# Side-chain substitutions in a minibinder against a sigma factor region 4 protein

The binder covered a largely helical surface of an RNA polymerase sigma factor 70 region 4 type 2 domain-containing protein from Novosphingobium. On this surface, leucine, phenylalanine and methionine side chains lay among arginines, glutamates and threonines. The 80-residue minibinder met it with a helix and its third strand.

Target sequence: MSRQPSRRALLRAERRGLSRMTPFQREVFLTLRIETVSYAELARHHGVGVGEIETAFTQALLILMRCVREREPWWRRLWPW

Starting binder: MKPKVKRYVARVKRKNGRIYVTVQRYRASSSSDKPVPEYAVFRLSSPPANISDVLEALKIFFAITDGEPVEVEEIEEEEE

Computed backbone of the complex, before any changes:
């Protein structure tokens, strides 16, 4: 049975992911996290097409997933000192 | 067990060599099975090589947002 990441571990991975996103990806990611806004509203606000919002969010999600998987192997980072 | 927390259903659609993922949110309710959240209906277009990563990341995104882990069911629909 594989280990489930804790909420704390997921939040740490998200913080790392945010630092790796472009400013646009980060803004789209955080806005969709915090507010209930549509792609059309975001696209209008940023002066871009809806497809650009889709791409930014998709890329941000991929960055997040990489950071979650990069959570050190338990033995390699088990002792962060 | 039966949290009021939602169940997310990701639907995968293939169209013109692209893969689209739409996400719908359902309330885990005994009374109704209605899809609801507007932002969960929008499309995420992805190359085929990234689809499982995108789906897994969506699970994590919603788990962090709702404060609880949520299950994303993959349902493949053929629309062509």
């Amino acid at each position: 049975m594989s280990r489930q990441p804790s909420r704390r571990a997921l939040l740490r991975a998200e913080r790392r992911g945010l630092s790796r996103m472009t400013p646009f990806q980060r803004e789209v990611f955080l806005t969709l996290r915090i507010e209930t806004v549509s792609y059309a509203e975001l696209a209008r606000h940023h002066g871009v097409g809806v497809g650009e919002i889709e791409t930014a969010f998709t890329q941000a999600l991929l960055i997040l997933m990489r950071c979650v998987r990069e959570r050190e192997p338990w033995w390699r980072r088990l002792w962060p000192w | 067990m039966k949290p009021k927390v939602k169940r997310y259903v990701a639907r995968v659609k293939r169209k013109n060599g692209r893969i689209y993922v739409t996400v719908q949110r359902y309330r885990a309710s005994s009374s109704s099975d209605k899809p609801v959240p507007e932002y969960a209906v929008f499309r995420l277009s992805s190359p085929p090589a990234n689809i499982s990563d995108v789906l897994e990341a969506l699970k994590i995104f919603f788990a962090i947002t709702d404060g609880e882990p949520v299950e994303v069911e993959e349902i493949e629909e053929e629309e062509e």

All structures and changes in binding described here were computed, and none has been tested experimentally. Each design was made from, and compared with, the best one so far, called the reference. Residues belong to the binder unless identified as the target's.

## Design 1

Together, F61->E, I64->D and G67->E greatly reduced predicted binding. In the reference helix, F61 lay against target F29, L32, R33, F57 and L61, and I64 against target L10, E14 and R33, while loop residue G67 grazed target R7. The variant could not be placed reliably. Burying carboxylates among nonpolar groups was probably costly, although the substitutions were not separated.

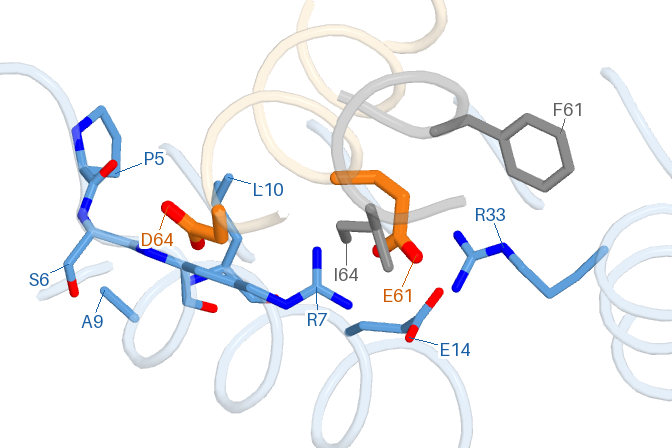
F61->E and I64->D overlaid on the reference pose near target R7, L10, E14 and R33, with old side chains gray, new ones orange and target residues blue. The close-ups each come from a single predicted structure, whose polar contacts are dashed; the text goes by what most predictions agree on, which may be fewer bonds.

## Design 2

Predicted affinity was lower with K59->Y in the helix. The lysine had no persistent partner, whereas the tyrosine rested against target Q4. Elsewhere, L44 reached target T58 and E56 formed a salt bridge with target R69. These added contacts did not explain the decline.

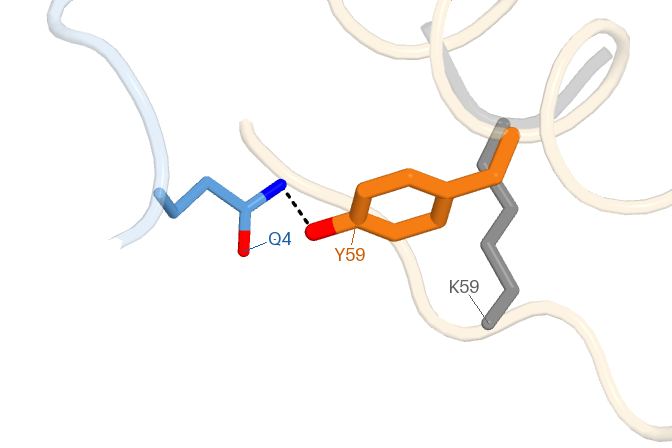
K59->Y beside target Q4.

## Design 3

Combining F42->W, D53->Y and A57->E gave much lower predicted affinity. Previously, strand residue F42 had touched target F57; on the helix, D53 had paired with target R69, and A57 had faced target L61 and M65. No dependable pose emerged. Crowding, loss of the salt bridge or a charge against nonpolar side chains could each have contributed.

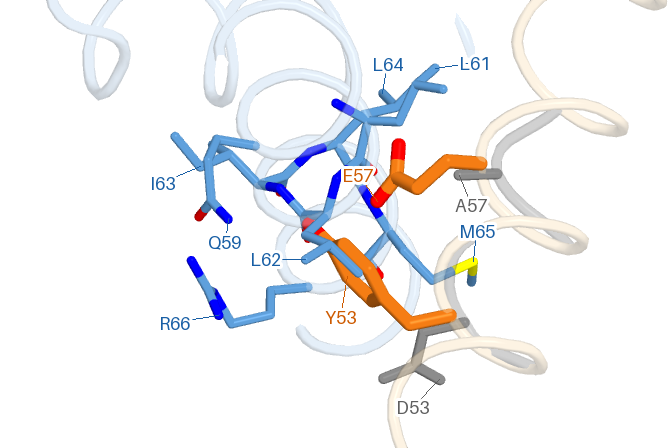
A57->E and D53->Y overlaid on the reference pose near target L61, L62 and M65.

## Design 4

The substitution I64->V reduced predicted binding. Valine preserved the backbone hydrogen bond to target R7 and the packing against target L10 and R33, but no longer reached target E14. The extra carbon of isoleucine apparently helped to fill this site.

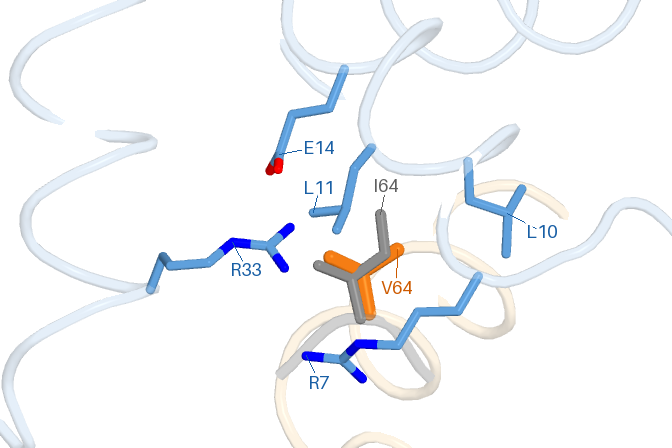
I64->V among target R7, L10, E14 and R33.

## Design 5

With A57->G, predicted binding was improved, and this design became the reference. Alanine had packed against target L61 and M65, which glycine only brushed, but L44 gained contact with target L61 and V54 with target T58. Although glycine usually destabilizes helices, removing the methyl group may have let the surrounding side chains settle closer.

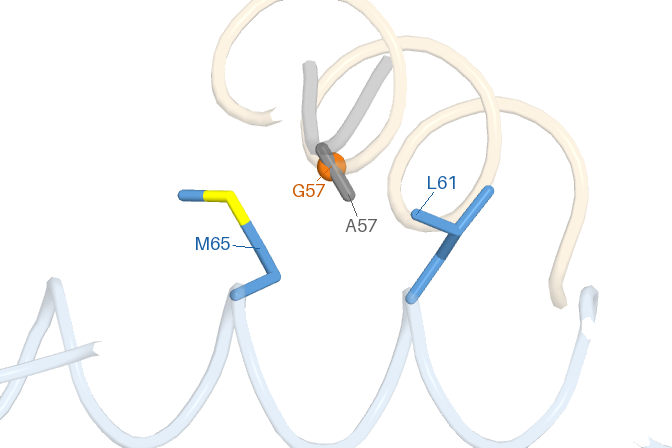
A57->G facing target L61 and M65.

## Design 6

Introducing A63->D into the helix lowered predicted affinity. Alanine had skimmed target R7, and aspartate skimmed target L10 instead. Farther away, R43 parted from target Y39, while S45 and V54 lost their interactions with target T58, suggesting that a peripheral charge had shifted the binder.

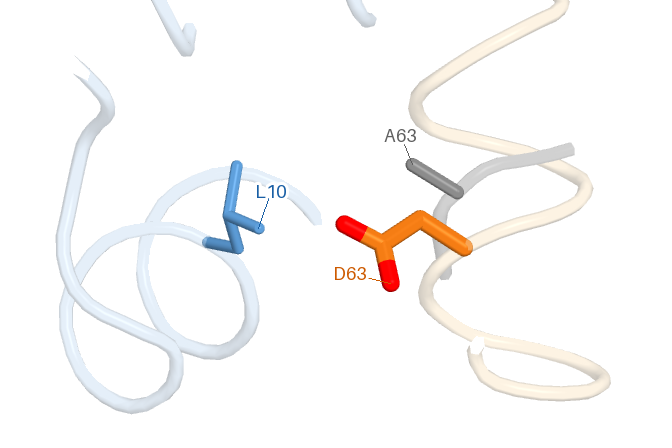
A63->D near target L10.

## Design 7

Predicted binding was reduced by S45->L, T65->W and P69->H together. On the strand, L45 lacked the backbone hydrogen bond that S45 had made to target T58. W65 reached target I34 but gave up threonine's hydrogen bond to target R33, and loop position 69 remained unengaged. Backbone hydrogen bonds from F61 to target R33 and from I64 to target R7 also disappeared, so added bulk may have disturbed the polar contacts.

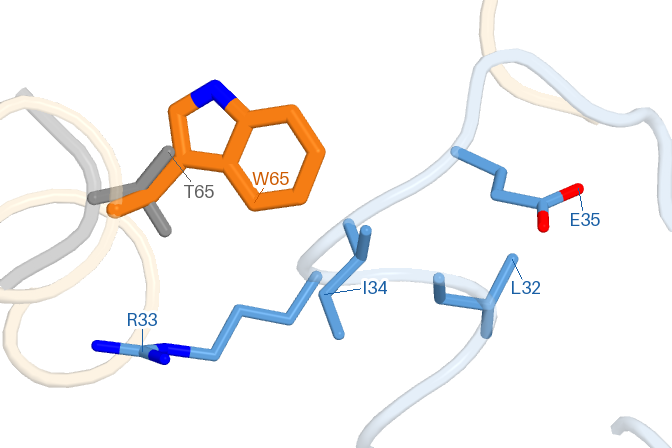
T65->W beside target R33 and I34.

## Design 8

The pair S45->V and S52->R gave higher predicted affinity and was carried forward. V45 retained the backbone hydrogen bond to target T58 and added packing against target E54, although I60 lost touch with target M65. Helix position 52 had no lasting contact before or after. Valine's preference for strands offered a plausible explanation, but neither substitution was tested alone.

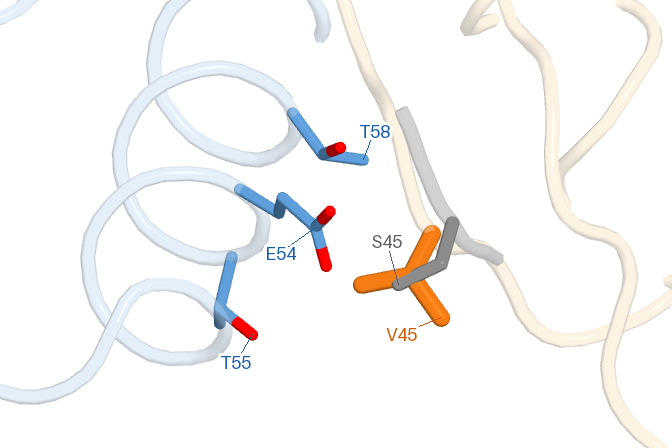
S45->V alongside target E54, T55 and T58.

## Design 9

After I64->Q, predicted affinity was lower. Glutamine still met target L10, but lost the packing against target E14 and R33 and the backbone hydrogen bond to target R7. A flexible, polar side chain seemed to fit here less well than a branched hydrocarbon.

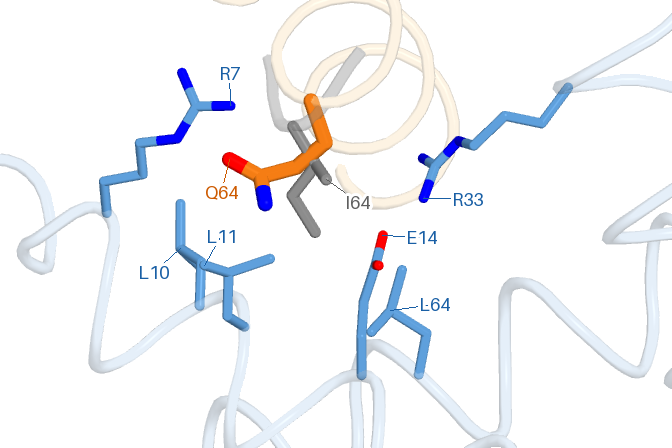
I64->Q among target R7, L10, E14 and R33.

## Design 10

At the same position, I64->K greatly reduced predicted binding. Lysine left isoleucine's contacts with target R7, L10 and E14, and lay against target L11 and R33, bringing positive charges together. The hydrogen bonds from F61 and T65 to target R33 were also lost, consistent with repulsion disrupting the site.

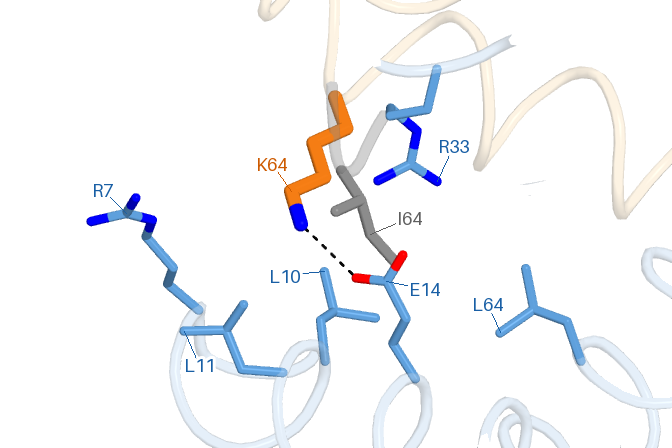
I64->K near target L10, L11 and R33.

## Design 11

Predicted affinity was much lower with F42->L and R43->Y in the third strand. F42 had rested on target L32 and F57, whereas leucine merely grazed target Y39. R43 had made a backbone hydrogen bond to target Y39 and a salt bridge with target E54; tyrosine exchanged these for contact with target F57. L44 also left target F57 and L61, suggesting that the strand had slipped.

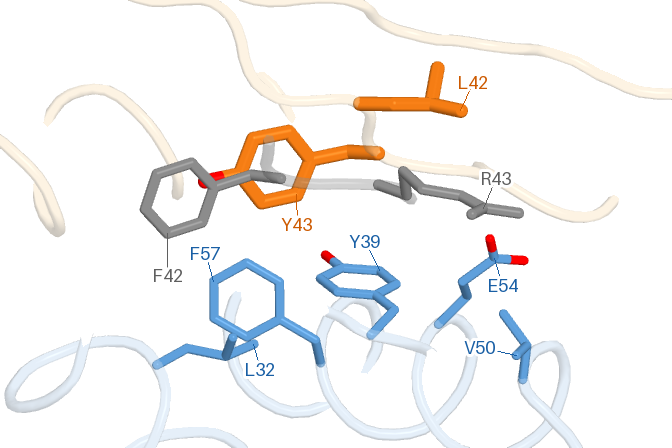
R43->Y and F42->L with target L32, Y39, E54 and F57.

## Design 12

Making Y39->H and L58->E together sharply reduced predicted binding. Loop residue Y39 had touched target T36, and helix residue L58 had sat against target F57 and L61. The variant had no reliable placement. A carboxylate on that nonpolar patch seemed the likelier cause, though the histidine could not be excluded.

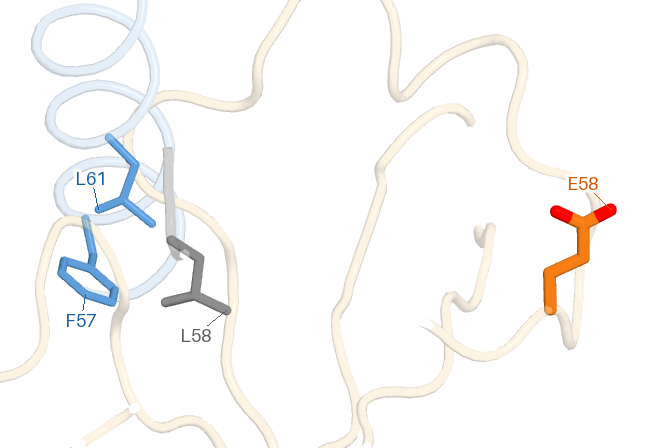
L58->E overlaid on the reference pose beside target F57 and L61.

## Design 13

The combination of A40->S, L44->Q and D53->H lowered predicted affinity. Glutamine abandoned the packing of L44 against target F57 and L61, and histidine stayed on target M65 without aspartate's salt bridge to target R69. Loop position 40 had no stable partner in either form. Both the nonpolar and the ionic loss may have mattered.

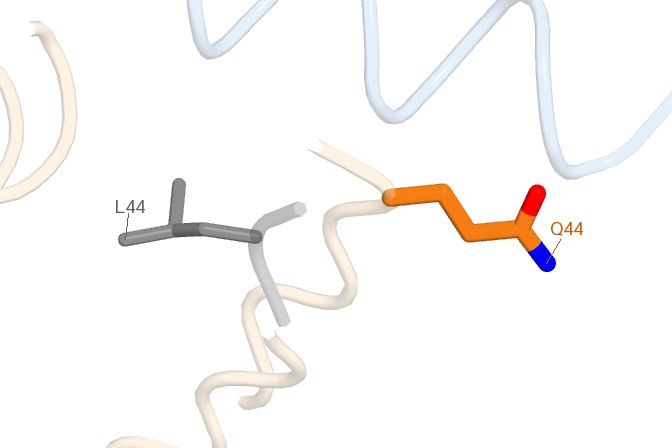
L44->Q, with the old binder overlaid on the new pose and no target residue close enough to draw.

## Design 14

E74->I improved predicted binding and entered the reference. Neither side chain at this position in the fourth strand made sustained contact with the target, so the interface offered no explanation. Isoleucine suits strands and might have supported the binder's own fold.

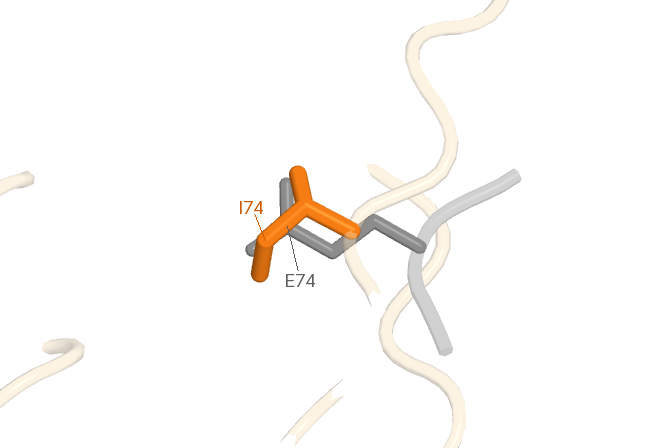
E74->I, with no target residue near enough to show.

## Design 15

With F42->M, V45->A and R52->E, predicted binding was strongly reduced. Methionine kept contact with target F57 but not target L32. Alanine only brushed target E54 and T58, which valine had engaged, and position 52 stayed without a partner. Thinner packing along the strand was a possible cause, although the charge reversal was not assessed separately.

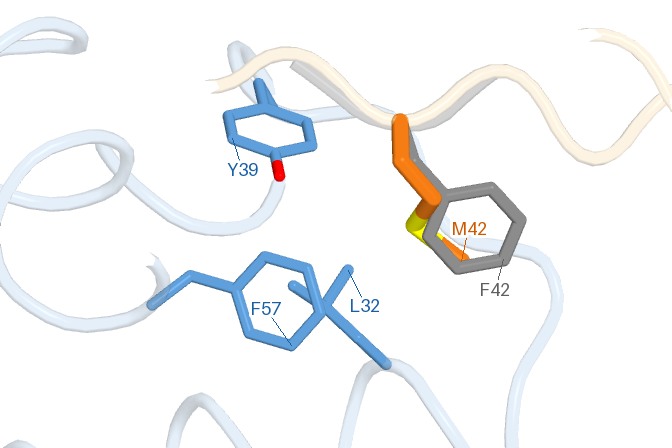
F42->M among target L32, Y39 and F57.

## Design 16

The helix substitutions V54->L and K59->Y gave far lower predicted affinity. Leucine added target L61 to valine's contacts with target T58 and L62, while the previously unengaged position 59 grazed target Q4. However, L58 lost target F57, R43 lost its packing on target Y39, and F61 lost its backbone hydrogen bond to target R33. K59->Y had already been unfavorable alone, and the larger leucine may have added crowding.

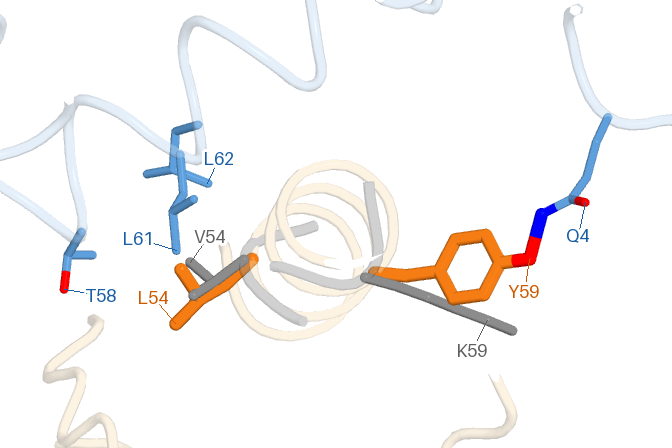
V54->L and K59->Y with target Q4, T58, L61 and L62.

## Design 17

Predicted affinity was higher with A40->T, N50->I and R52->I, and all were retained. Where alanine had skimmed target T36, T40 hydrogen-bonded to the backbone of target V37. Neighboring Y39 gained packing against target V37 and S38 and a hydrogen bond to target E41. Loop position 50 still only grazed target L62, and position 52 remained free. The contacts pointed to the loop around T40, without isolating its contribution.

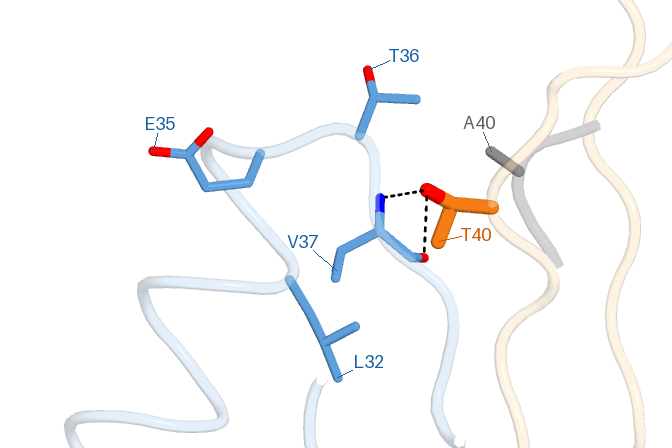
A40->T beside target T36 and V37.

## Design 18

Together, F42->Y, I64->V and T65->L reduced predicted binding. Tyrosine kept target F57 but lost target L32, valine again fell short of target E14, and leucine touched target R33 without threonine's hydrogen bond. I64->V had been unfavorable alone; the share of the other substitutions was unresolved.

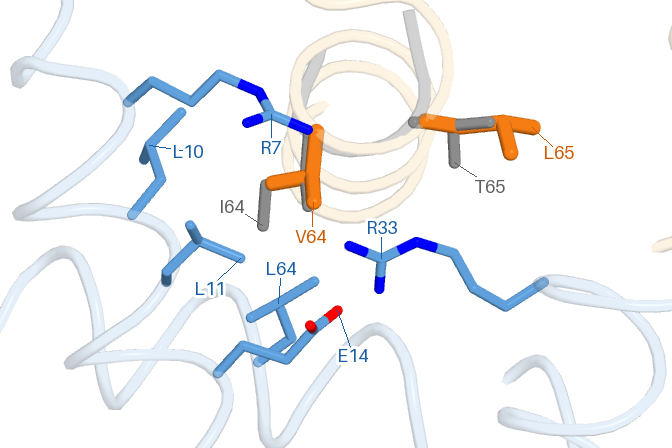
I64->V and T65->L near target L10, E14 and R33.

## Design 19

The loop substitutions G67->D and P69->S left predicted affinity much lower. Aspartate turned a glancing contact with target R7 into a salt bridge, but serine lost proline's contact with target Q4. I64 no longer packed against target R33, and hydrogen bonds from F61 to target R33 and Y39 to target E41 vanished. Glycine and proline may have maintained a loop shape worth more than the new ion pair.

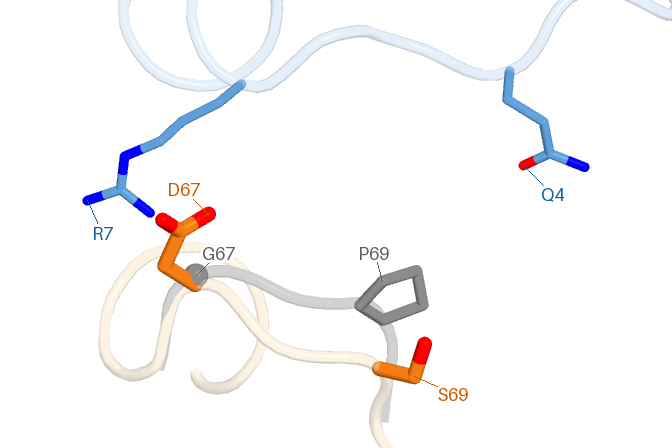
G67->D and P69->S beside target Q4 and R7.

## The final design and the preferences of the target

Design 17 was the best overall, with much higher predicted affinity than the starting binder and a confidently modeled interface. Relative to the start, it carried A40->T, S45->V, N50->I, S52->I, A57->G and E74->I.

Final binder: MKPKVKRYVARVKRKNGRIYVTVQRYRASSSSDKPVPEYTVFRLVSPPAIIIDVLEGLKIFFAITDGEPVEVEIIEEEEE

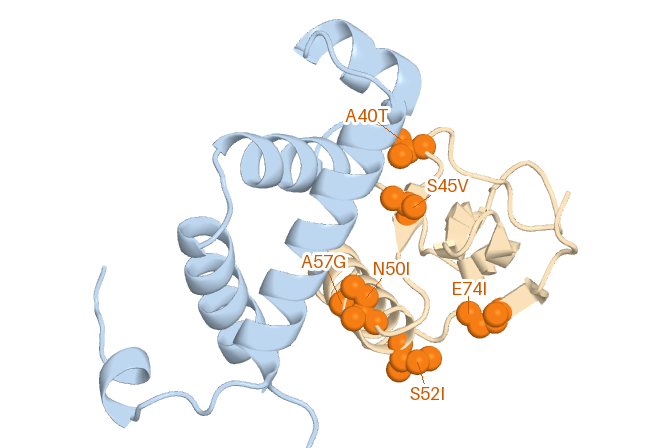
The final complex, with the target pale blue, the binder pale orange and side chains that differ from the start as orange spheres.

The predictions favored a nonpolar core, with aromatic F42 and F61 and aliphatic L44 and L58 gathered around target F57, and I60 against target L64, M65 and V68. Size appeared to matter along the helix: glycine was preferred to alanine at 57, and isoleucine to valine, glutamine or lysine at 64.

Around this core, the favored design placed R43 against target E54, E56 against target R69 and the hydrogen-bonding T65 against target R33. Compact valines at 45 and 54 met target T58, while Y39 and T40 supplied hydrogen bonds to target E41 and V37. Support for most of these positions came from modeled contacts or combined substitutions.

The predictions argued against charges in the core, a positive charge at 64 beside target R33, aspartate at 63, tyrosine at 59, and replacing G67 and P69 together. A new peripheral contact was generally not favored when established packing and hydrogen bonds were lost with it.